# Shaping a nanobody against a DUF2344 domain-containing protein

The target, a DUF2344 domain-containing protein from an Omnitrophica bacterium: MQKLIVRYSKTGLMIYISQLDLLRVFQRALRRAQLPFVLTKGFNPHPKISFKRALKLGVESYDEEATFYLETPMEPELFRQKIQAQLPEGIKILSVKSEFL

The starting nanobody: QVQLQESGGGLVQAGGSLRLSCAASGNLSSILVVGWYRQAPGKEREFVAAILSSGKTFYADSVKGRFTISRDNAKNTVYLQMNSLKPEDTAVYYCASSETIYWGQGTQVTVSS

In silico complex, binder last:
Amino acid sequence: MQKLIVRYSKTGLMIYISQLDLLRVFQRALRRAQLPFVLTKGFNPHPKISFKRALKLGVESYDEEATFYLETPMEPELFRQKIQAQLPEGIKILSVKSEFL
Amino acid sequence: QVQLQESGGGLVQAGGSLRLSCAASGNLSSILVVGWYRQAPGKEREFVAAILSSGKTFYADSVKGRFTISRDNAKNTVYLQMNSLKPEDTAVYYCASSETIYWGQGTQVTVSS
């Protein structure tokens, strides 16, 4: 399992969507990009994503952070390119870092 | 997969009005936010206005009081009413939603003095 620390910006129309909606935007992007994402457990599994902070509605941000989880490792830049291609205007992936521990 | 198509652009004199339309190919009521961006030659695309599924609206400071965004779910269309147009409003206007990945052709608005 690989952890990817993803920094992104949220601008334009996307500053008005809820945190649940933003989660769904990222989950759809992972599926459409055919990335090897880790699924949550339970009756309705979905791509596992963790947000660092609660979303502030109506505010542009350039320092958002989320953690993505992959079943099989991939190059951070390849992940950035593939997920960016499936994200709507107003969500830009700024950097991707693999976590070492 | 809702597709959006812009229309209603044209040439208009300063102080005039124009209404842009954004027609959705699917159920507009299921889309969380729809709005407009614009891009003038040599400039970055900028946010203009947004309307939520709740009906709440938001505007860029440069257009507040002059532009009105609205939606008609029965017609699957979002409108941008542009009043008191200025030459600096000249741009290609793009409709987008919370689901838009690819930009359409846009609709050209040209405001002459």
């Amino acid at each position: 399992m690989q952890k990817l620390i993803v920094r992104y910006s949220k601008t334009g129309l996307m500053i008005y969507i809820s945190q649940l909606d933003l989660l769904r935007v990222f989950q759809r992007a992972l599926r459409r990009a055919q990335l090897p994402f880790v699924l949550t457990k339970g009756f309705n599994p979905h791509p596992k994503i963790s947000f660092k902070r609660a979303l502030k509605l109506g505010v542009e941000s350039y320092d958002e952070e989320a953690t993505f989880y992959l079943e099989t490792p991939m190059e951070p830049e390849l992940f950035r390119q593939k997920i960016q291609a499936q994200l709507p205007e107003g969500i830009k992936i700024l950097s991707v870092k693999s976590e070492f521990l | 997969q809702v597709q959006l198509q812009e229309s209603g652009g044209g040439l208009v004199q300063a102080g005039g009005s124009l209404r842009l339309s954004c027609a959705a190919s699917g159920n507009l009521s299921s889309i969380l936010v729809v709005g407009w961006y614009r891009q003038a030659p040599g400039k970055e695309r900028e946010f203009v206005a947004a309307i939520l599924s709740s009906g709440k609206t938001f505007y860029a400071d440069s257009v507040k009081g002059r532009f009105t965004i609205s939606r008609d779910n029965a017609k699957n269309t979002v409108y941008l009413q542009m009043n008191s147009l200025k030459p600096e409003d000249t741009a290609v206007y793009y409709c987008a939603s919370s689901e838009t990945i690819y930009w359409g052709q846009g609709t050209q608005v040209t405001v002459s003095s």

The site spans target helix residues, including L13, Y16, D21, R24, R28, R32 and A85, and loop residues such as I17, S18, L57 and L87 to E89. Numbering runs sequentially along each chain rather than by an antibody scheme. Nothing here is measured in a lab: the structures and the verdict on each design are computer predictions.

Each design makes replacements in the current lead, initially the starting nanobody, and is compared with it.

## The CDR3 edge

The first replacement is I101->G, at a CDR3 residue that rests against target Q86. Predicted affinity is essentially unchanged, so the current lead stays. Glycine only grazes target E89, while binder S98 gains a backbone hydrogen bond to that residue. The isoleucine seems to contribute little.

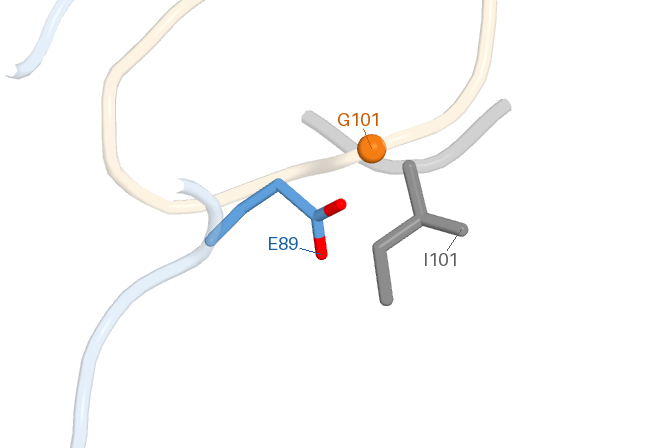
I101->G near target E89, with the old binder laid onto the new pose; in close-ups the old side chain is gray, the new one orange and target residues blue. These views use one predicted model apiece and draw its polar contacts as dashes; the text counts only contacts that most of the models share.

## Around target Y16 and D21

L52->Q changes a CDR2 leucine lying against target Y16. This design is predicted to bind more tightly and becomes the current lead. Glutamine hydrogen-bonds to the backbone of target Y16, and binder L32 and V33 gain packing nearby, though framework Y37 and F47 lose contacts. An available backbone group probably makes this spot suit a polar side chain.

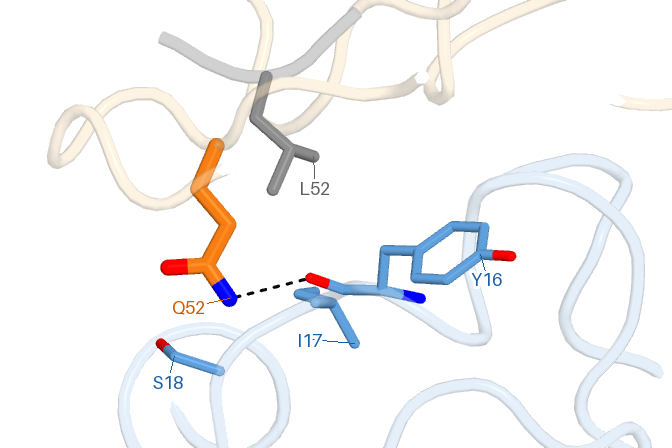
L52->Q beside target Y16, I17 and S18.

Next come S53->D, F58->H and S98->A together. Binder S53 skims target D21, F58 packs against target Y16 and L57, and S98 against target L13. The design ranks lower. The pose shifts, D53 finds no steady partner, H58 keeps only target Y16, and binder Q52 loses its hydrogen bond, while A98 still meets target L13. This design alone cannot apportion the blame.

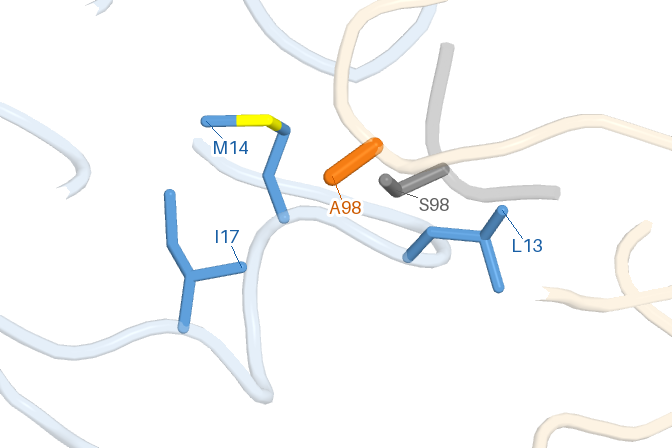
S98->A with target L13, M14 and I17.

Another design combines A50->E, Q52->M and A96->L. Binder A50 sits against target Y16, Q52 bonds to that residue's backbone, and A96 lightly touches target L13. Affinity is expected to fall sharply, and no reliable pose emerges. Crowding at the two alanines or the loss of glutamine's hydrogen bond could each contribute.

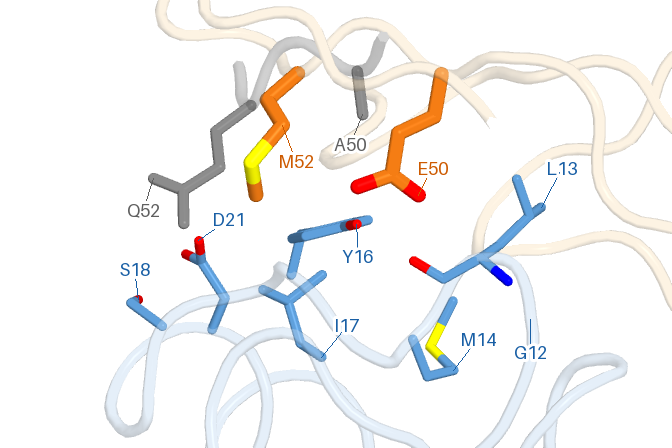
Q52->M and A50->E around target L13, Y16, I17 and S18.

F58->Y adds a hydroxyl to the CDR2 ring that touches target Y16 and L57. Binding is predicted to be weaker. Tyrosine keeps target Y16 but loses L57, as histidine did, which suggests that this spot prefers a wholly nonpolar ring.

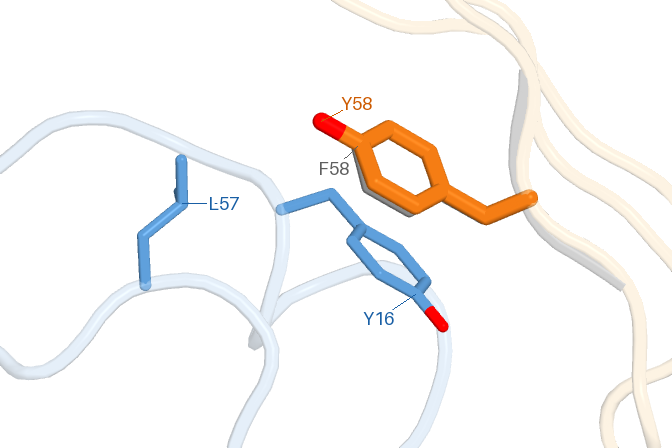
F58->Y with target Y16 and L57, the old binder laid onto the new pose.

In CDR1, V33->I enlarges a side chain nestled among target L13, Y16 and I17. The replacement is expected to reduce affinity. The pose moves, isoleucine loses target L13, and binder A50 comes away from target Y16. Even one extra carbon may be too much here.

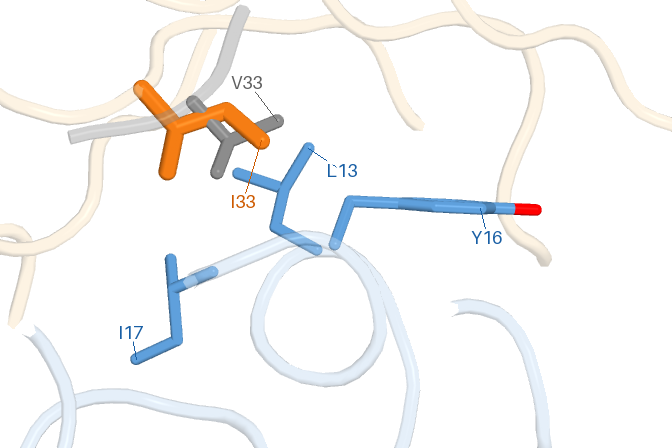
V33->I among target L13, Y16 and I17.

S53->D now appears alone, replacing the serine that skims target D21. It ranks far lower. Aspartate makes no lasting contact, plausibly because the two carboxylates repel. The contacts do not explain why the earlier design containing it suffered less.

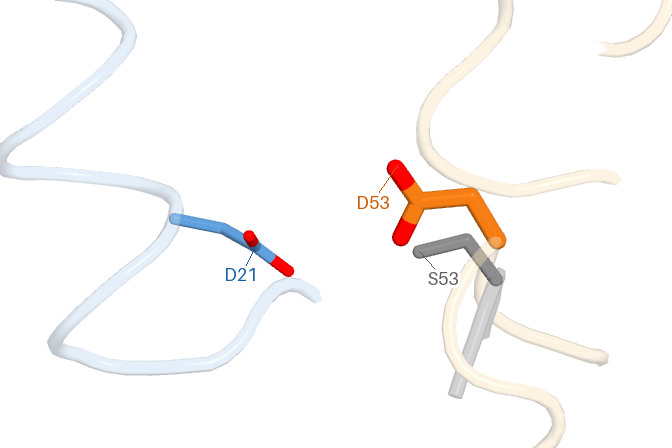
S53->D near target D21.

V33->F puts an aromatic ring where valine meets target L13, Y16 and I17. The design is predicted to bind much more weakly and has no dependable pose. Together with isoleucine, this points to a space that fits valine with little to spare.

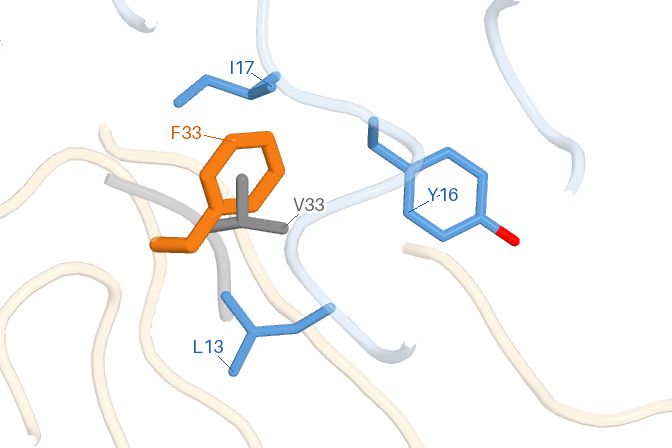
V33->F with target L13, Y16 and I17.

## The helix carrying target D21 and R28, and its surroundings

V34->W, K56->R and S98->D arrive together. Binder V34 and K56 only brush target L13 and L57, respectively, while S98 packs against target L13. The combination is expected to enhance affinity, and all three are carried into the current lead.

W34 and R56 remain marginal contacts, but D98 forms a salt bridge and a backbone hydrogen bond with target R28. Binder S29 also bonds to that arginine, and binder L32 gains packing on target R24. Charge pairing is an attractive explanation, although no design isolates it.

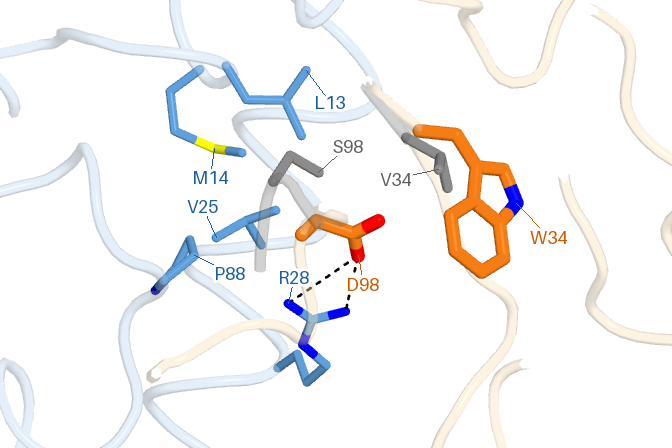
S98->D and V34->W with target L13, M14, V25 and R28, the old binder laid onto the new pose.

L32->N makes a polar residue of the CDR1 leucine lying against target D21 and R24. Predicted affinity drops steeply. Asparagine keeps target D21 but loses R24, and the hydrogen bonds from binder S29 to target R28 and from binder S53 to target D21 disappear. Leucine probably covers the nonpolar stems of these charged residues and steadies its neighbors.

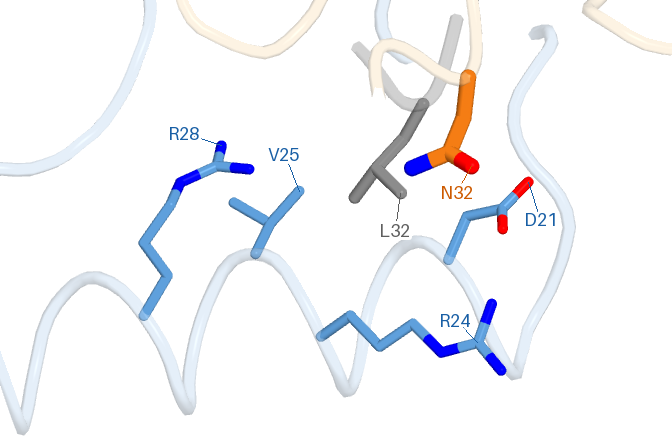
L32->N with target D21, R24, V25 and R28.

The next design carries V33->W, D98->W and T100->E. Binder V33 contacts target L13 and I17, D98 pairs with target R28, and T100 grazes target P88 and E89. It ranks far below the current lead, with no trustworthy pose. Bulk at position 33 fits the earlier pattern, but losing the salt bridge or placing an acid near target E89 could also matter.

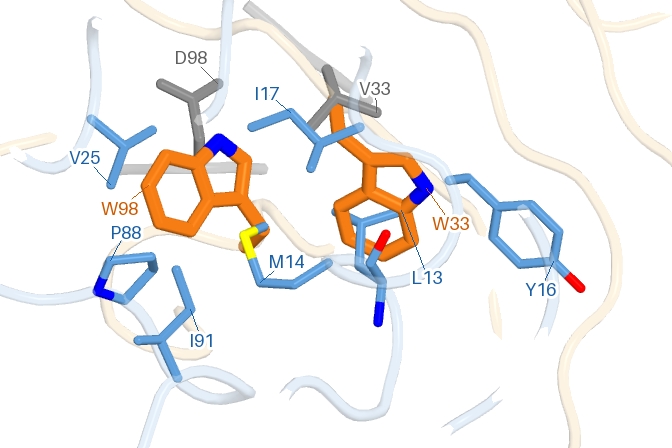
D98->W and V33->W near target L13, I17, V25 and P88, the variant laid onto the earlier design's pose.

S53->T adds a methyl group to a serine that now hydrogen-bonds to target D21. Much weaker binding is predicted. Threonine has a hydroxyl too, yet holds no steady contact with the target. Its branch may prevent the hydroxyl from lining up, so this position appears sensitive to shape as well as charge.

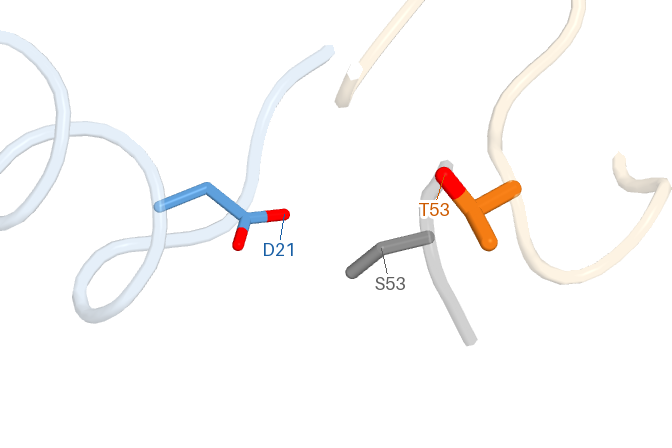
S53->T near target D21.

L32->Q tries a longer amide in place of the leucine on target D21 and R24. This is expected to reduce affinity greatly. Like asparagine, glutamine keeps only target D21, and the same neighboring hydrogen bonds vanish. Extra reach apparently cannot substitute for a hydrophobic surface.

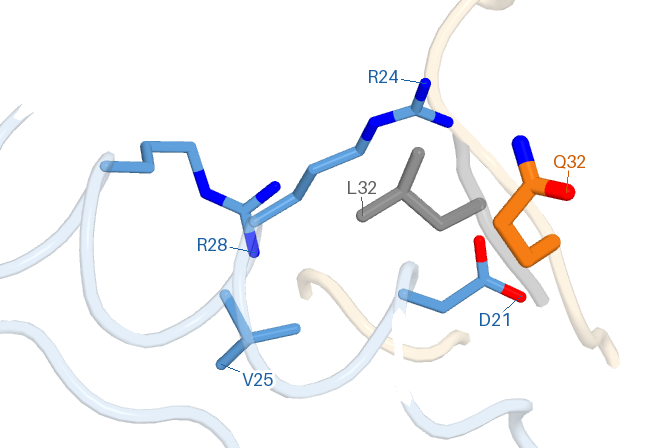
L32->Q with target D21, R24, V25 and R28.

S29->W replaces the CDR1 serine that hydrogen-bonds to target R28. The design ranks about level, and the current lead is kept. Tryptophan lies against target R28 and R31, so the new packing may simply offset the lost bond.

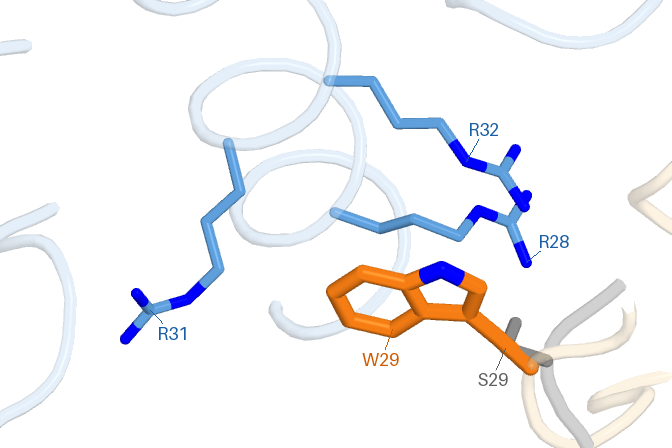
S29->W with target R28, R31 and R32.

## The framework-side patch at target Y16

A50->Y swaps the small residue against target Y16 for a large ring. The design is predicted to bind far more weakly, and no convincing pose is found. There is probably room for little more than a methyl group, which also fits the earlier design with glutamate here.

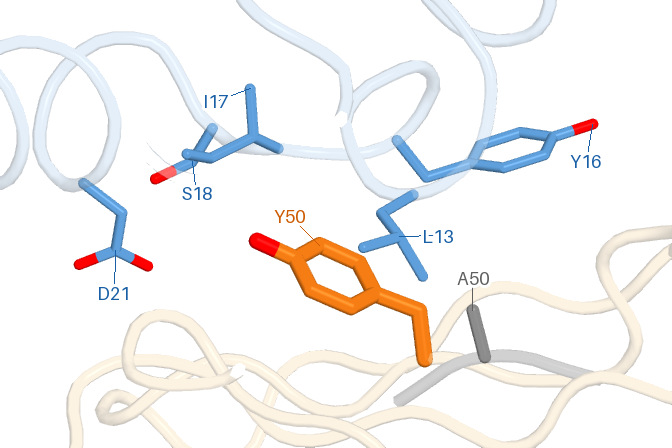
A50->Y among target L13, Y16, I17, S18 and D21.

## The rim near target A85 and R32

I101->R changes an isoleucine that now only skirts target A85, L87 and E89. It ranks higher and becomes the current lead. Arginine hydrogen-bonds to the backbone of target A85 and L87, while binder S29 gains a bond to target R32. Carbonyls exposed at the end of a helix suit a positive hydrogen-bond donor, which may explain why arginine helps where glycine made no difference.

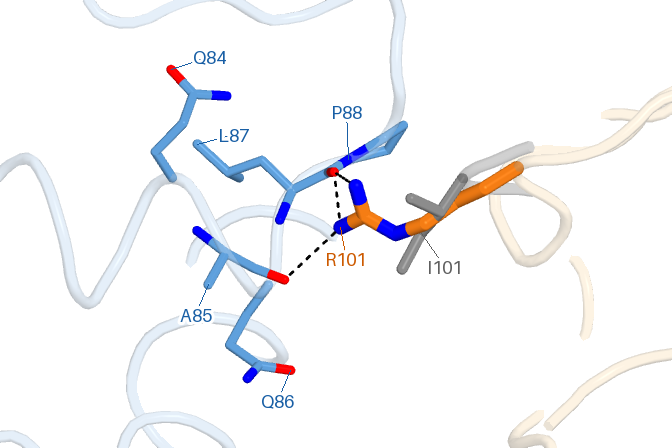
I101->R beside target A85, Q86 and L87.

S29->A removes the hydroxyl that bonds to target R32. Predicted affinity hardly moves, and serine is retained. Alanine makes only glancing contact with target R28 and R32. Since tryptophan was tolerated too, the serine's hydrogen bond seems dispensable.

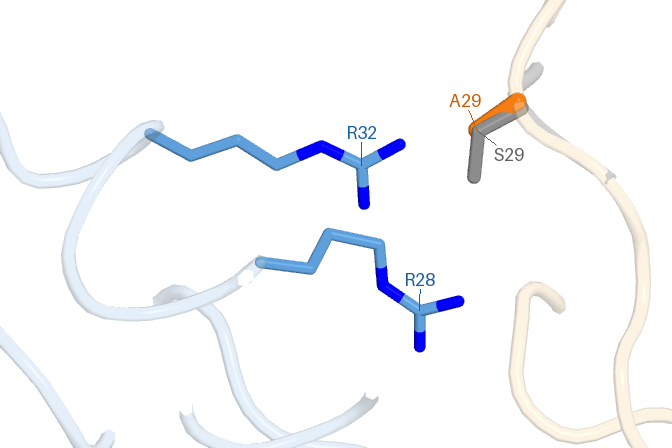
S29->A near target R28 and R32.

## What this target wants from a binder

The best design carries L52->Q, V34->W, K56->R, S98->D and I101->R. It ranks far above the start, with a confidently predicted interface.

Its sequence: QVQLQESGGGLVQAGGSLRLSCAASGNLSSILVWGWYRQAPGKEREFVAAIQSSGRTFYADSVKGRFTISRDNAKNTVYLQMNSLKPEDTAVYYCASDETRYWGQGTQVTVSS

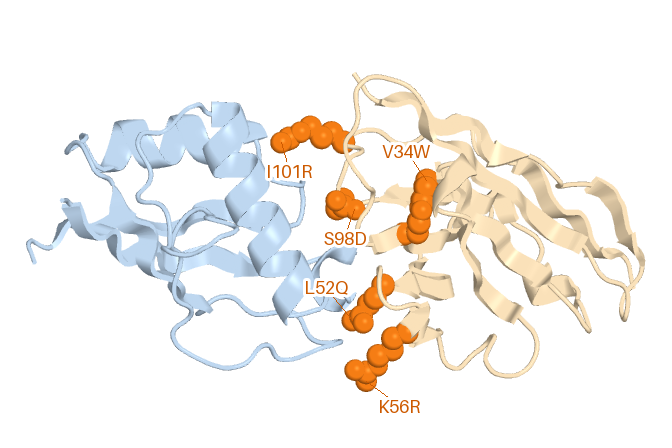
The final complex, with the target pale blue, the binder pale orange and side chains that differ from the start as orange spheres.

The predictions favor a closely fitted nonpolar center: binder V33 against target L13 and I17, and binder A50 and F58, alongside F47, against target Y16. Binder L32 supplies a hydrophobic cover for target D21 and R24.

Around that center, they favor well-placed polar groups. Binder Q52 reaches the backbone of target Y16, a small S53 bonds to target D21, and R101 reaches the backbone of target A85 and L87. Acidic CDR3 residues complement the target's arginines, with D98 pairing with R28 and E99 with both R28 and R32, though neither acid is tested alone. Binder position 29 is permissive.

The predictions argue against extra bulk at binder positions 33 and 50, amides at 32, a polar ring at 58, and an acidic or branched side chain at 53.